# Mutating a minibinder against a Saprolegniaceae glutaredoxin

Target, a glutaredoxin from Saprolegniaceae (possibly one domain of the protein): MSVYQRIQREIDTHTVMLYIKGTREAPEAGFSSQVVAVFRTLDVDFGVANLLECAELRQAIKDFSNWPTIPQIFIRGKFLGGSDTLLEMYKSGELERILGLSP

Starting binder, 91 residues: SADSGRPVTLAEVEDQYSFVQGLLESGEIPIDSPVGRRALRSLAKLLRRYLRRHYPDLARELDELVRAAGDDAEATYEAIKAIYEAVMALA

The predicted pose of the binder on its target:
Amino acid sequence: MSVYQRIQREIDTHTVMLYIKGTREAPEAGFSSQVVAVFRTLDVDFGVANLLECAELRQAIKDFSNWPTIPQIFIRGKFLGGSDTLLEMYKSGELERILGLSP
Amino acid sequence: SADSGRPVTLAEVEDQYSFVQGLLESGEIPIDSPVGRRALRSLAKLLRRYLRRHYPDLARELDELVRAAGDDAEATYEAIKAIYEAVMALA
């Protein structure tokens, strides 16, 4: 399976899929930990790919999304953005609306 | 989900508490907003999961304080903060 086939499967099988540095339990401090904290705060399921484990995946996700930085967030198979986009959508309440969460 | 029964770590509690505290105290999310209220509910839930395993008396106390706070978001936050600080003093 190619790395791009892996990415496509991951984003198709997880409503929320995160490409970050570190694990779900121990994201790298900074942008990756911020992204994980957003989805923990929303109390939703999410997938994580730890880009520290695979240099090929780290480069491939940037090519796949055409986005130059990590972390990267996908929702329902679509690229949402990086950490700054995510945080702004979270603070405005738009992220909850996209995810269909009840108040 | 595969995560639903997994033990919550203290590091996860610390990360989530610090994230929520930072946004509320900076004013980036108003505490009485829908986003703020969900953040408080989720933080209480995470803290309770940790406490039920490690400090069950504090889990009961958290539940009592959050119940007493009712719809008052400030009181809910103060309840969570008091229990969190007690955990940090013990850890």

The site centres on a target helix bearing A37, V38, R40, T41 and L42, together with L87, Y90 and K91 from another helical stretch. Target E25, D43 and E96 add negative charge. The starting binder meets this surface mainly with E12, Q16, F19 and L23 on helix 1, V35, R38, S42 and K45 on helix 2, and E28 and I29 in the loop between them.

All structures and binding verdicts here are computed predictions, with no experiment behind them. Each variant is made from the baseline, the best design so far, and compared with it.

1. How does K45R, in binder helix 2, alter the interaction with the target? Result: The predicted interaction is essentially unaltered. Binder K45 lies against target D43 and forms a salt bridge with it. Arginine keeps the bridge without the packing, while binder Q16 gains contact with target A37, including a hydrogen bond to its backbone. Either positive side chain can pair with the aspartate, and the starting design remains the baseline.

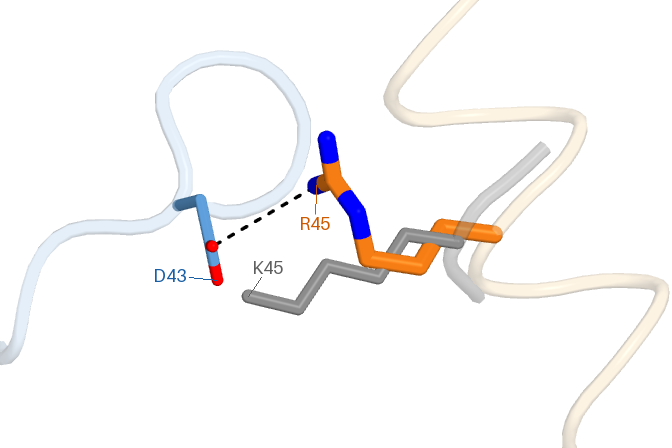
Binder mutation K45R beside target D43, with the old side chain in gray, the new one in orange and the target's residues in blue. Each close-up shows one of several predicted models, with close polar atoms joined by dashes; the text goes by what most predictions agree on, which may be fewer bonds.

2. What is the binding verdict on R6M, in the binder's N-terminal loop? Result: Indifferent, with no real change in predicted binding. Binder R6 rests on target E25 and pairs with its charge, whereas the neutral methionine finds no lasting partner. The loss seems to cost little, perhaps because water competes well for a salt bridge made from a loop. R6 stays.

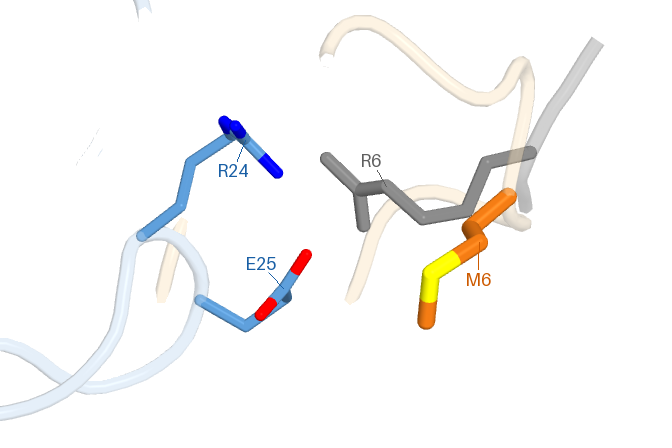
Binder mutation R6M with target R24 and E25.

3. Is binding preserved, improved or reduced following D15L, in binder helix 1? Result: Predicted binding is improved. Binder D15 only grazes target R40, but leucine settles against target P27 and S33. Elsewhere, binder D3 gains a salt bridge to target R40, binder Q16 hydrogen bonds to the backbone of target A37, and binder E12 stops packing against R40. The likely benefit is that a nonpolar side chain covers target surface where a charged one contributes little. D15L joins the baseline.

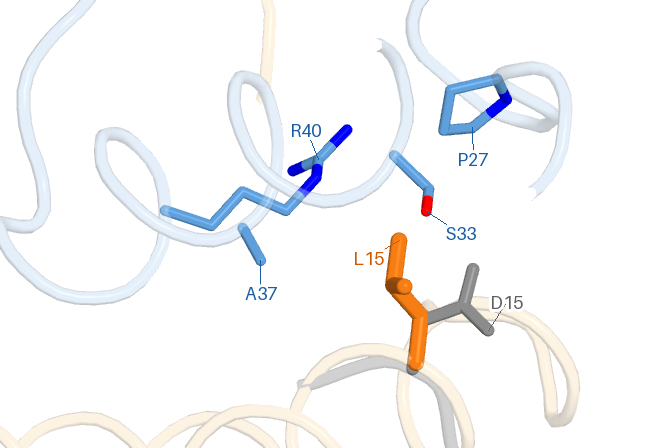
Binder mutation D15L with target P27, S33, A37 and R40.

4. How does E28K, in the loop between binder helices 1 and 2, alter the interaction? Result: The modelled interaction is diminished. Binder E28 forms a salt bridge with target K91, which the new lysine hardly reaches. Reversing the charge removes an attraction and brings two positive groups into the same neighbourhood, which probably explains the decline. The baseline keeps E28.

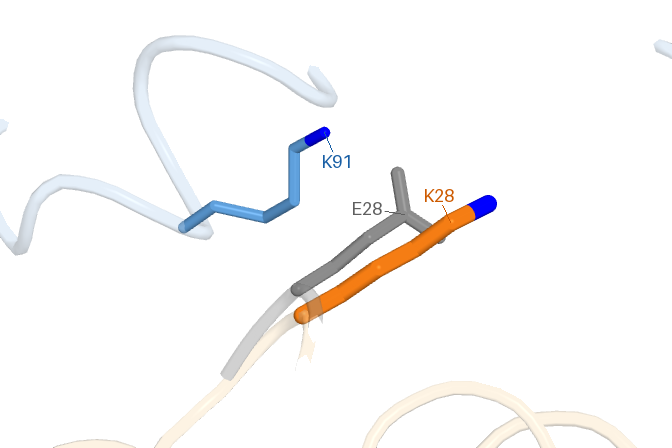
Binder mutation E28K with target K91.

5. What is the verdict on L15M/Q16N/R41P/S42W, spread over binder helices 1 and 2? Result: Unfavorable, with much weaker binding predicted. Binder M15 touches target A29 and S33 in place of P27 and S33. The shorter N16 loses glutamine's hydrogen bonds to target A37 and T41, and P41 gives up a faint contact with target P103. Binder W42 leans on target R40 and T41 but lacks serine's hydrogen bonds to their backbone. The binder shifts, and among other losses its E12 no longer pairs with target R40. Proline inside a helix and a bulky ring at a close approach are both plausible causes, but neither is tested alone. The baseline is unchanged.

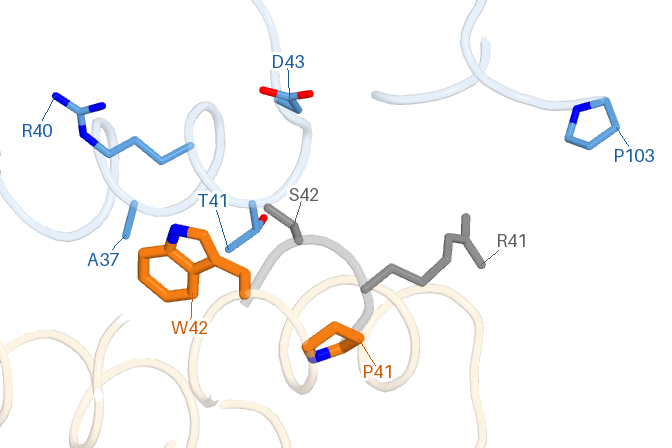
Binder mutations S42W and R41P with target A37, R40, T41, D43 and P103.

6. Is binding preserved, improved or reduced by R38W, in binder helix 2? Result: Computed binding is reduced. Binder R38 does several jobs: it lies along target L42, E96 and L101, forms a salt bridge with E96, and hydrogen bonds to the backbone of S102. Tryptophan covers target L42, L101, S102 and P103 and bonds to the backbone of T41, but has no charge to offer E96. Binder S42 also loses its hydrogen bond to target R40. Broad packing apparently cannot replace these polar interactions, so R38 is retained.

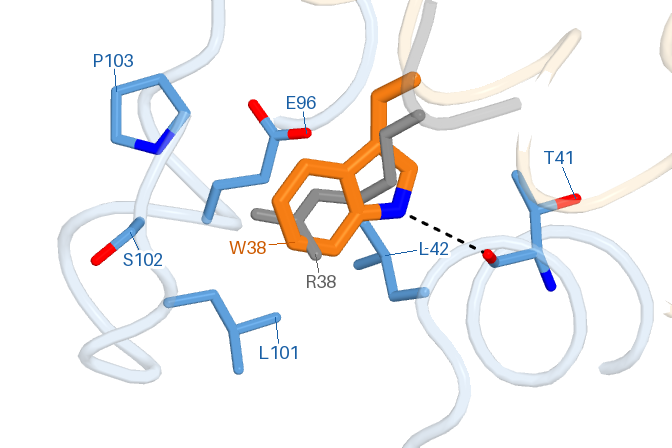
Binder mutation R38W with target T41, L42, E96, L101, S102 and P103.

7. What does R6W, in the binder's N-terminal loop, do to the interaction? Result: It leaves the predicted interaction about the same. In the current baseline, binder R6 sits near target R40, another positive residue. Tryptophan removes that pairing of like charges but makes no stable contact of its own. Together with R6M, this suggests that position 6 matters little to the interface. The mutation is not kept.

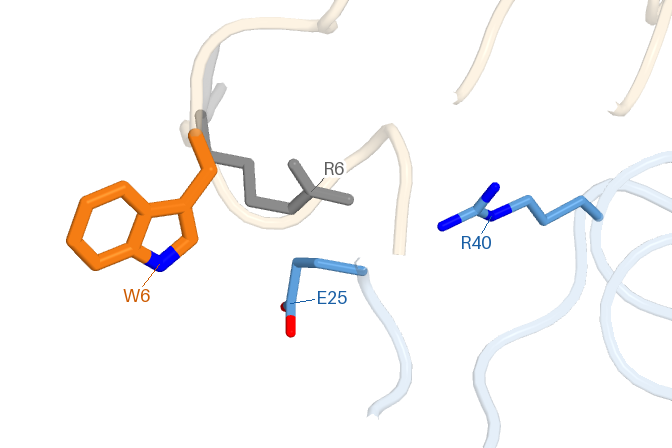
Binder mutation R6W with target E25 and R40.

8. What is the binding verdict on K45E, in binder helix 2? Result: Indifferent, with no real change expected. The salt bridge from binder K45 to target D43 disappears, and glutamate makes no persistent contact. Lysine, arginine and glutamate all fare alike here, so this bridge looks dispensable. The contrast with E28K shows that seeing a salt bridge in a model does not tell us how much it is worth. K45 stays.

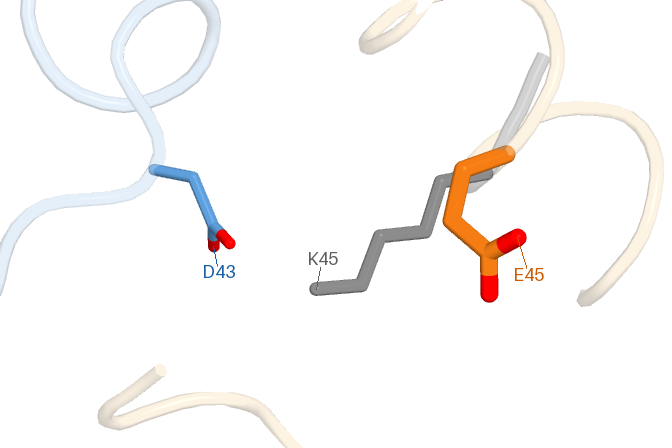
Binder mutation K45E with target D43.

9. Is binding preserved, improved or reduced following S42D, in binder helix 2? Result: Predicted binding is sharply reduced. Binder S42 fits against target T41 and hydrogen bonds to the backbone of R40 and T41. Aspartate only brushes target T41, L42 and D43. The damage spreads, as binder L15 loses target S33 and binder R38 loses target L42 and L101. A serine hydroxyl can donate a hydrogen bond to a backbone carbonyl, while a carboxylate cannot, and the nearby D43 may also repel it. The baseline keeps S42.

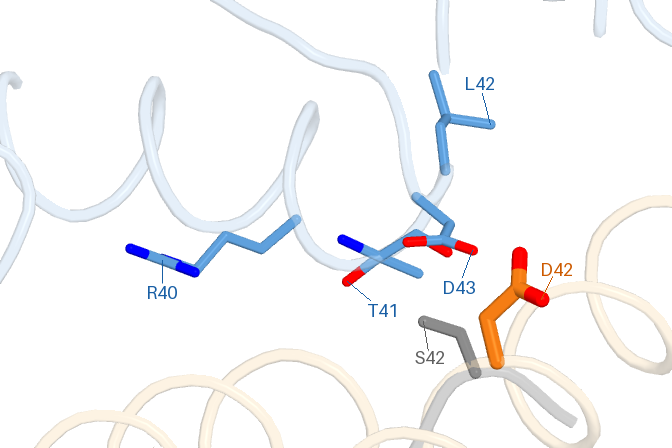
Binder mutation S42D with target R40, T41, L42 and D43.

10. How does R6K/E12D/E28F/A39E, involving two binder loops and helices 1 and 2, alter the interaction? Result: The modelled interaction is greatly diminished. Binder K6 has no steady partner, and D12 keeps the salt bridge to target R40. Binder F28 trades the bridge to target K91 for packing on L87, E88 and K91, plus a hydrogen bond from its own backbone to K91. Binder E39 presses against and hydrogen bonds to target T41 and Y90, which alanine scarcely meets. Meanwhile, binder D3 loses its bridge to target R40, and binder L15 leaves target S33. Burying a charge at position 39 or removing one at 28 may outweigh the new contacts, though the effects cannot be separated. None of these mutations is carried forward.

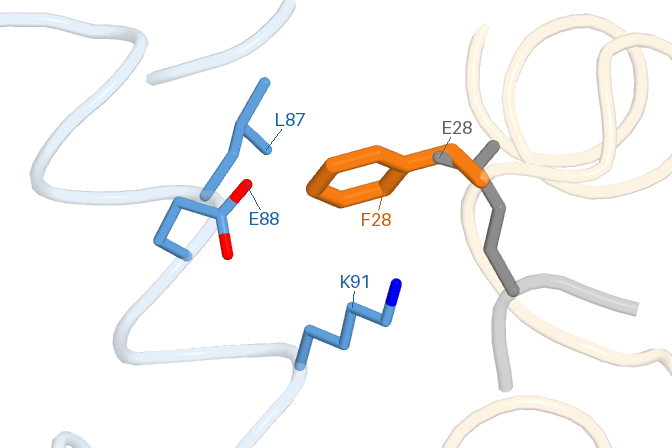
Binder mutation E28F with target L87, E88 and K91.

11. What is the verdict on R38H, in binder helix 2? Result: Unfavorable, with weaker binding predicted. Histidine still touches target L42, but a hydrogen bond replaces the salt bridge to E96, and the contacts with L101 and S102 are gone. Since tryptophan also falls short, this part of the target seems to suit arginine's combination of reach and positive charge. R38 remains.

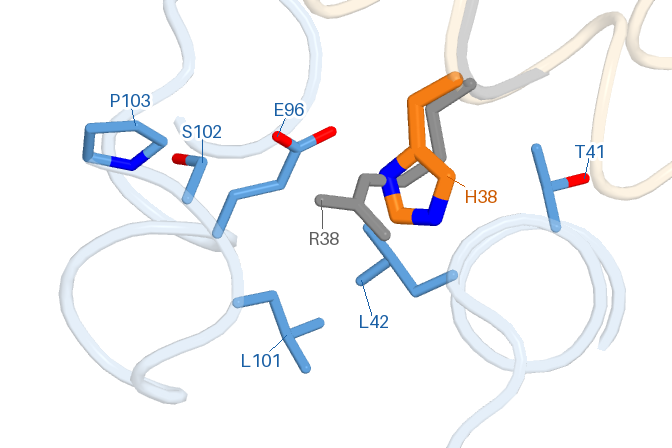
Binder mutation R38H with target T41, L42, E96, L101, S102 and P103.

12. Is binding preserved, improved or reduced by F19V/V35Y/R38M/K45I, across binder helices 1 and 2? Result: Computed binding is greatly reduced. In the baseline, binder F19 spans target A37, V38, L87 and Y90, whereas valine only skims A29, G30 and S33. The binder now docks differently. Its residue 35 moves from target Y90 to F31 and Q34, residue 38 leaves the E96 region for L87 and Y90, and residue 45 moves from D43 to T41. Losing both the aromatic ring and the arginine may remove the anchors of the original arrangement, but no single mutation can be blamed. The baseline stands.

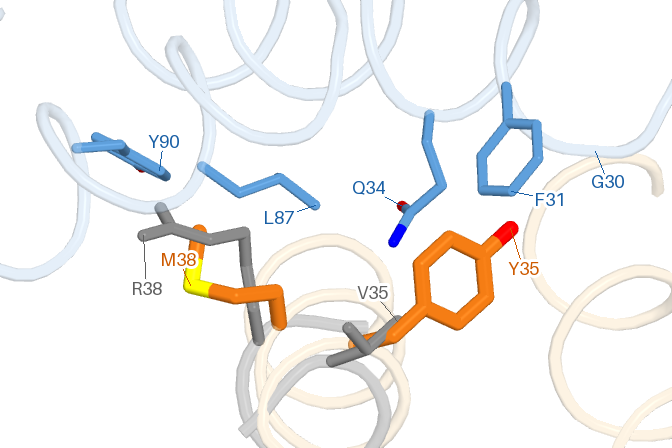
Binder mutations R38M and V35Y with target G30, F31, Q34, L87 and Y90, the old binder overlaid on the new pose.

13. How does D3E, near the binder's N terminus, alter the interaction? Result: The predicted interaction is largely unaltered. Binder D3 pairs with target R40 while lying near the like charge of E25. The longer glutamate forms salt bridges with both target R24 and R40 and rests against R24 and F46, and binder E12 regains its packing on R40. The contacts do not explain why these additions bring no clear benefit. D3 stays.

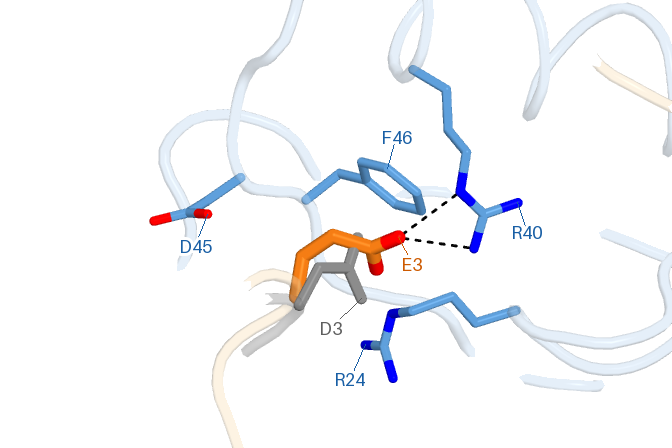
Binder mutation D3E with target R24, R40, D45 and F46.

14. What is the binding verdict on I29L, in the loop after binder helix 1? Result: Indifferent, with little change in modelled binding. Binder I29 touches target Y90 and K91, while leucine keeps only Y90, and binder L15 slips away from target P27. A nonpolar side chain against Y90 may be enough at this position. The baseline keeps I29.

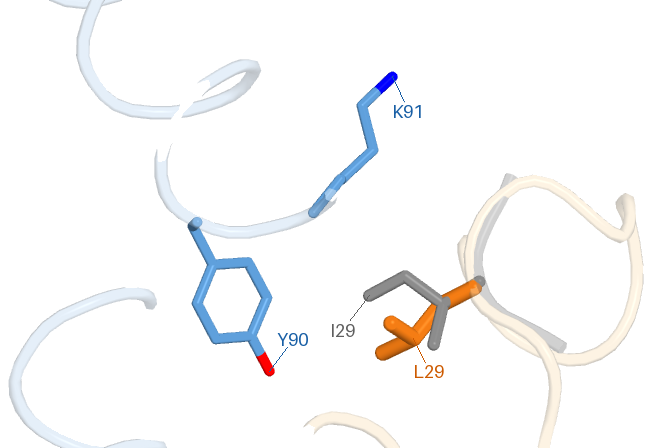
Binder mutation I29L with target Y90 and K91.

15. Is binding preserved, improved or reduced following Q16I/S42T/D57E/A75R, in binder helices 1 to 4 respectively? Result: Predicted binding is improved. Binder I16 gives up glutamine's hydrogen bonds and packs against target R40 and T41. Binder T42 still rests on target T41 and bonds to its backbone, though the bond to R40 is lost. Binder F19 gains target T41, and binder L15 exchanges target P27 for A37. Positions 57 and 75 make no lasting target contact before or after. More nonpolar packing around a retained hydroxyl is a reasonable explanation, but the gain belongs to the set as a whole. All four mutations enter the baseline.

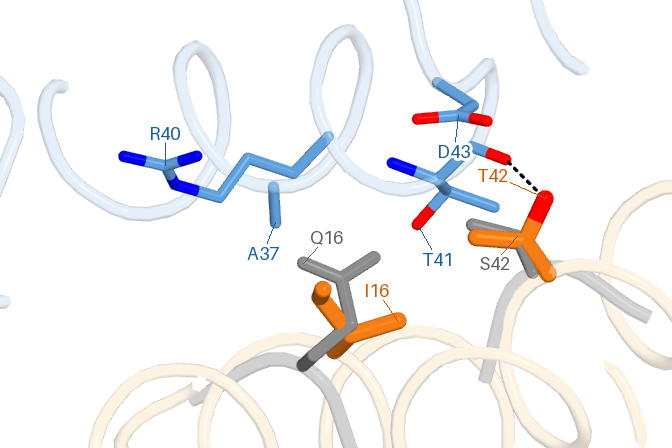
Binder mutations Q16I and S42T with target A37, R40, T41 and D43.

16. What does S1K, at the binder's N terminus, do to the interaction? Result: It leaves the computed interaction much as it is. Binder S1 has no stable contact, and lysine only just reaches target D45. The charges are complementary, but a chain end is probably too mobile to profit from them. The mutation is not kept.

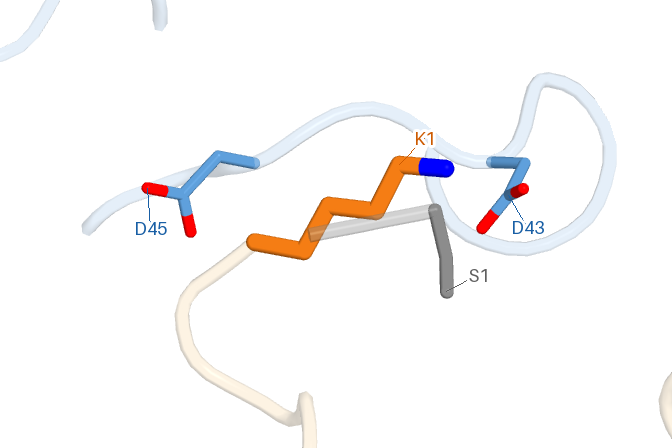
Binder mutation S1K with target D43 and D45, the old binder overlaid on the new pose.

The best design overall is variant 15, which differs from the start by D15L/Q16I/S42T/D57E/A75R. Its predicted interface is far better than that of the starting design and is modelled with confidence.

Final binder: SADSGRPVTLAEVELIYSFVQGLLESGEIPIDSPVGRRALRTLAKLLRRYLRRHYPELARELDELVRAAGDDAERTYEAIKAIYEAVMALA

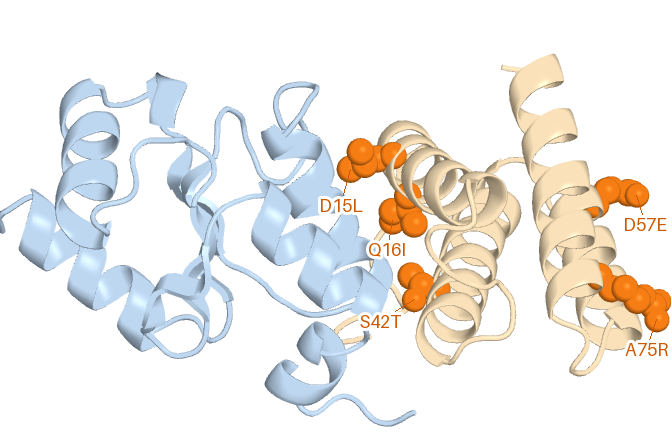
The final complex, with the target in pale blue, the binder in pale orange and the side chains that differ from the start as orange spheres.

Against this target, the predictions favor a nonpolar face on binder helix 1. L15 covers target A37, I16 lies on R40 and T41, and the aromatic F19 spans A37, V38, T41, L87 and Y90. Of these, only L15 has its benefit shown by a single mutation. Binder L23, I29 and V35 extend the packing around target Y90.

They also favor a few well-placed polar groups: a small hydroxyl side chain, serine or threonine, at binder position 42 for the backbone of target T41, arginine at 38 for target E96 and its neighbours, and glutamate at 28 for target K91. Binder E12 pairs with target R40, though it is never tested alone. Binder positions 1, 3, 6 and 45 tolerate the single mutations tried.

The predictions argue against aspartate at binder position 42, lysine at 28, and tryptophan or histidine at 38. With less certainty, because the mutations come in groups, they also discourage a bulky residue at 42, proline in helix 2, a charge at 39 and a smaller side chain at 19.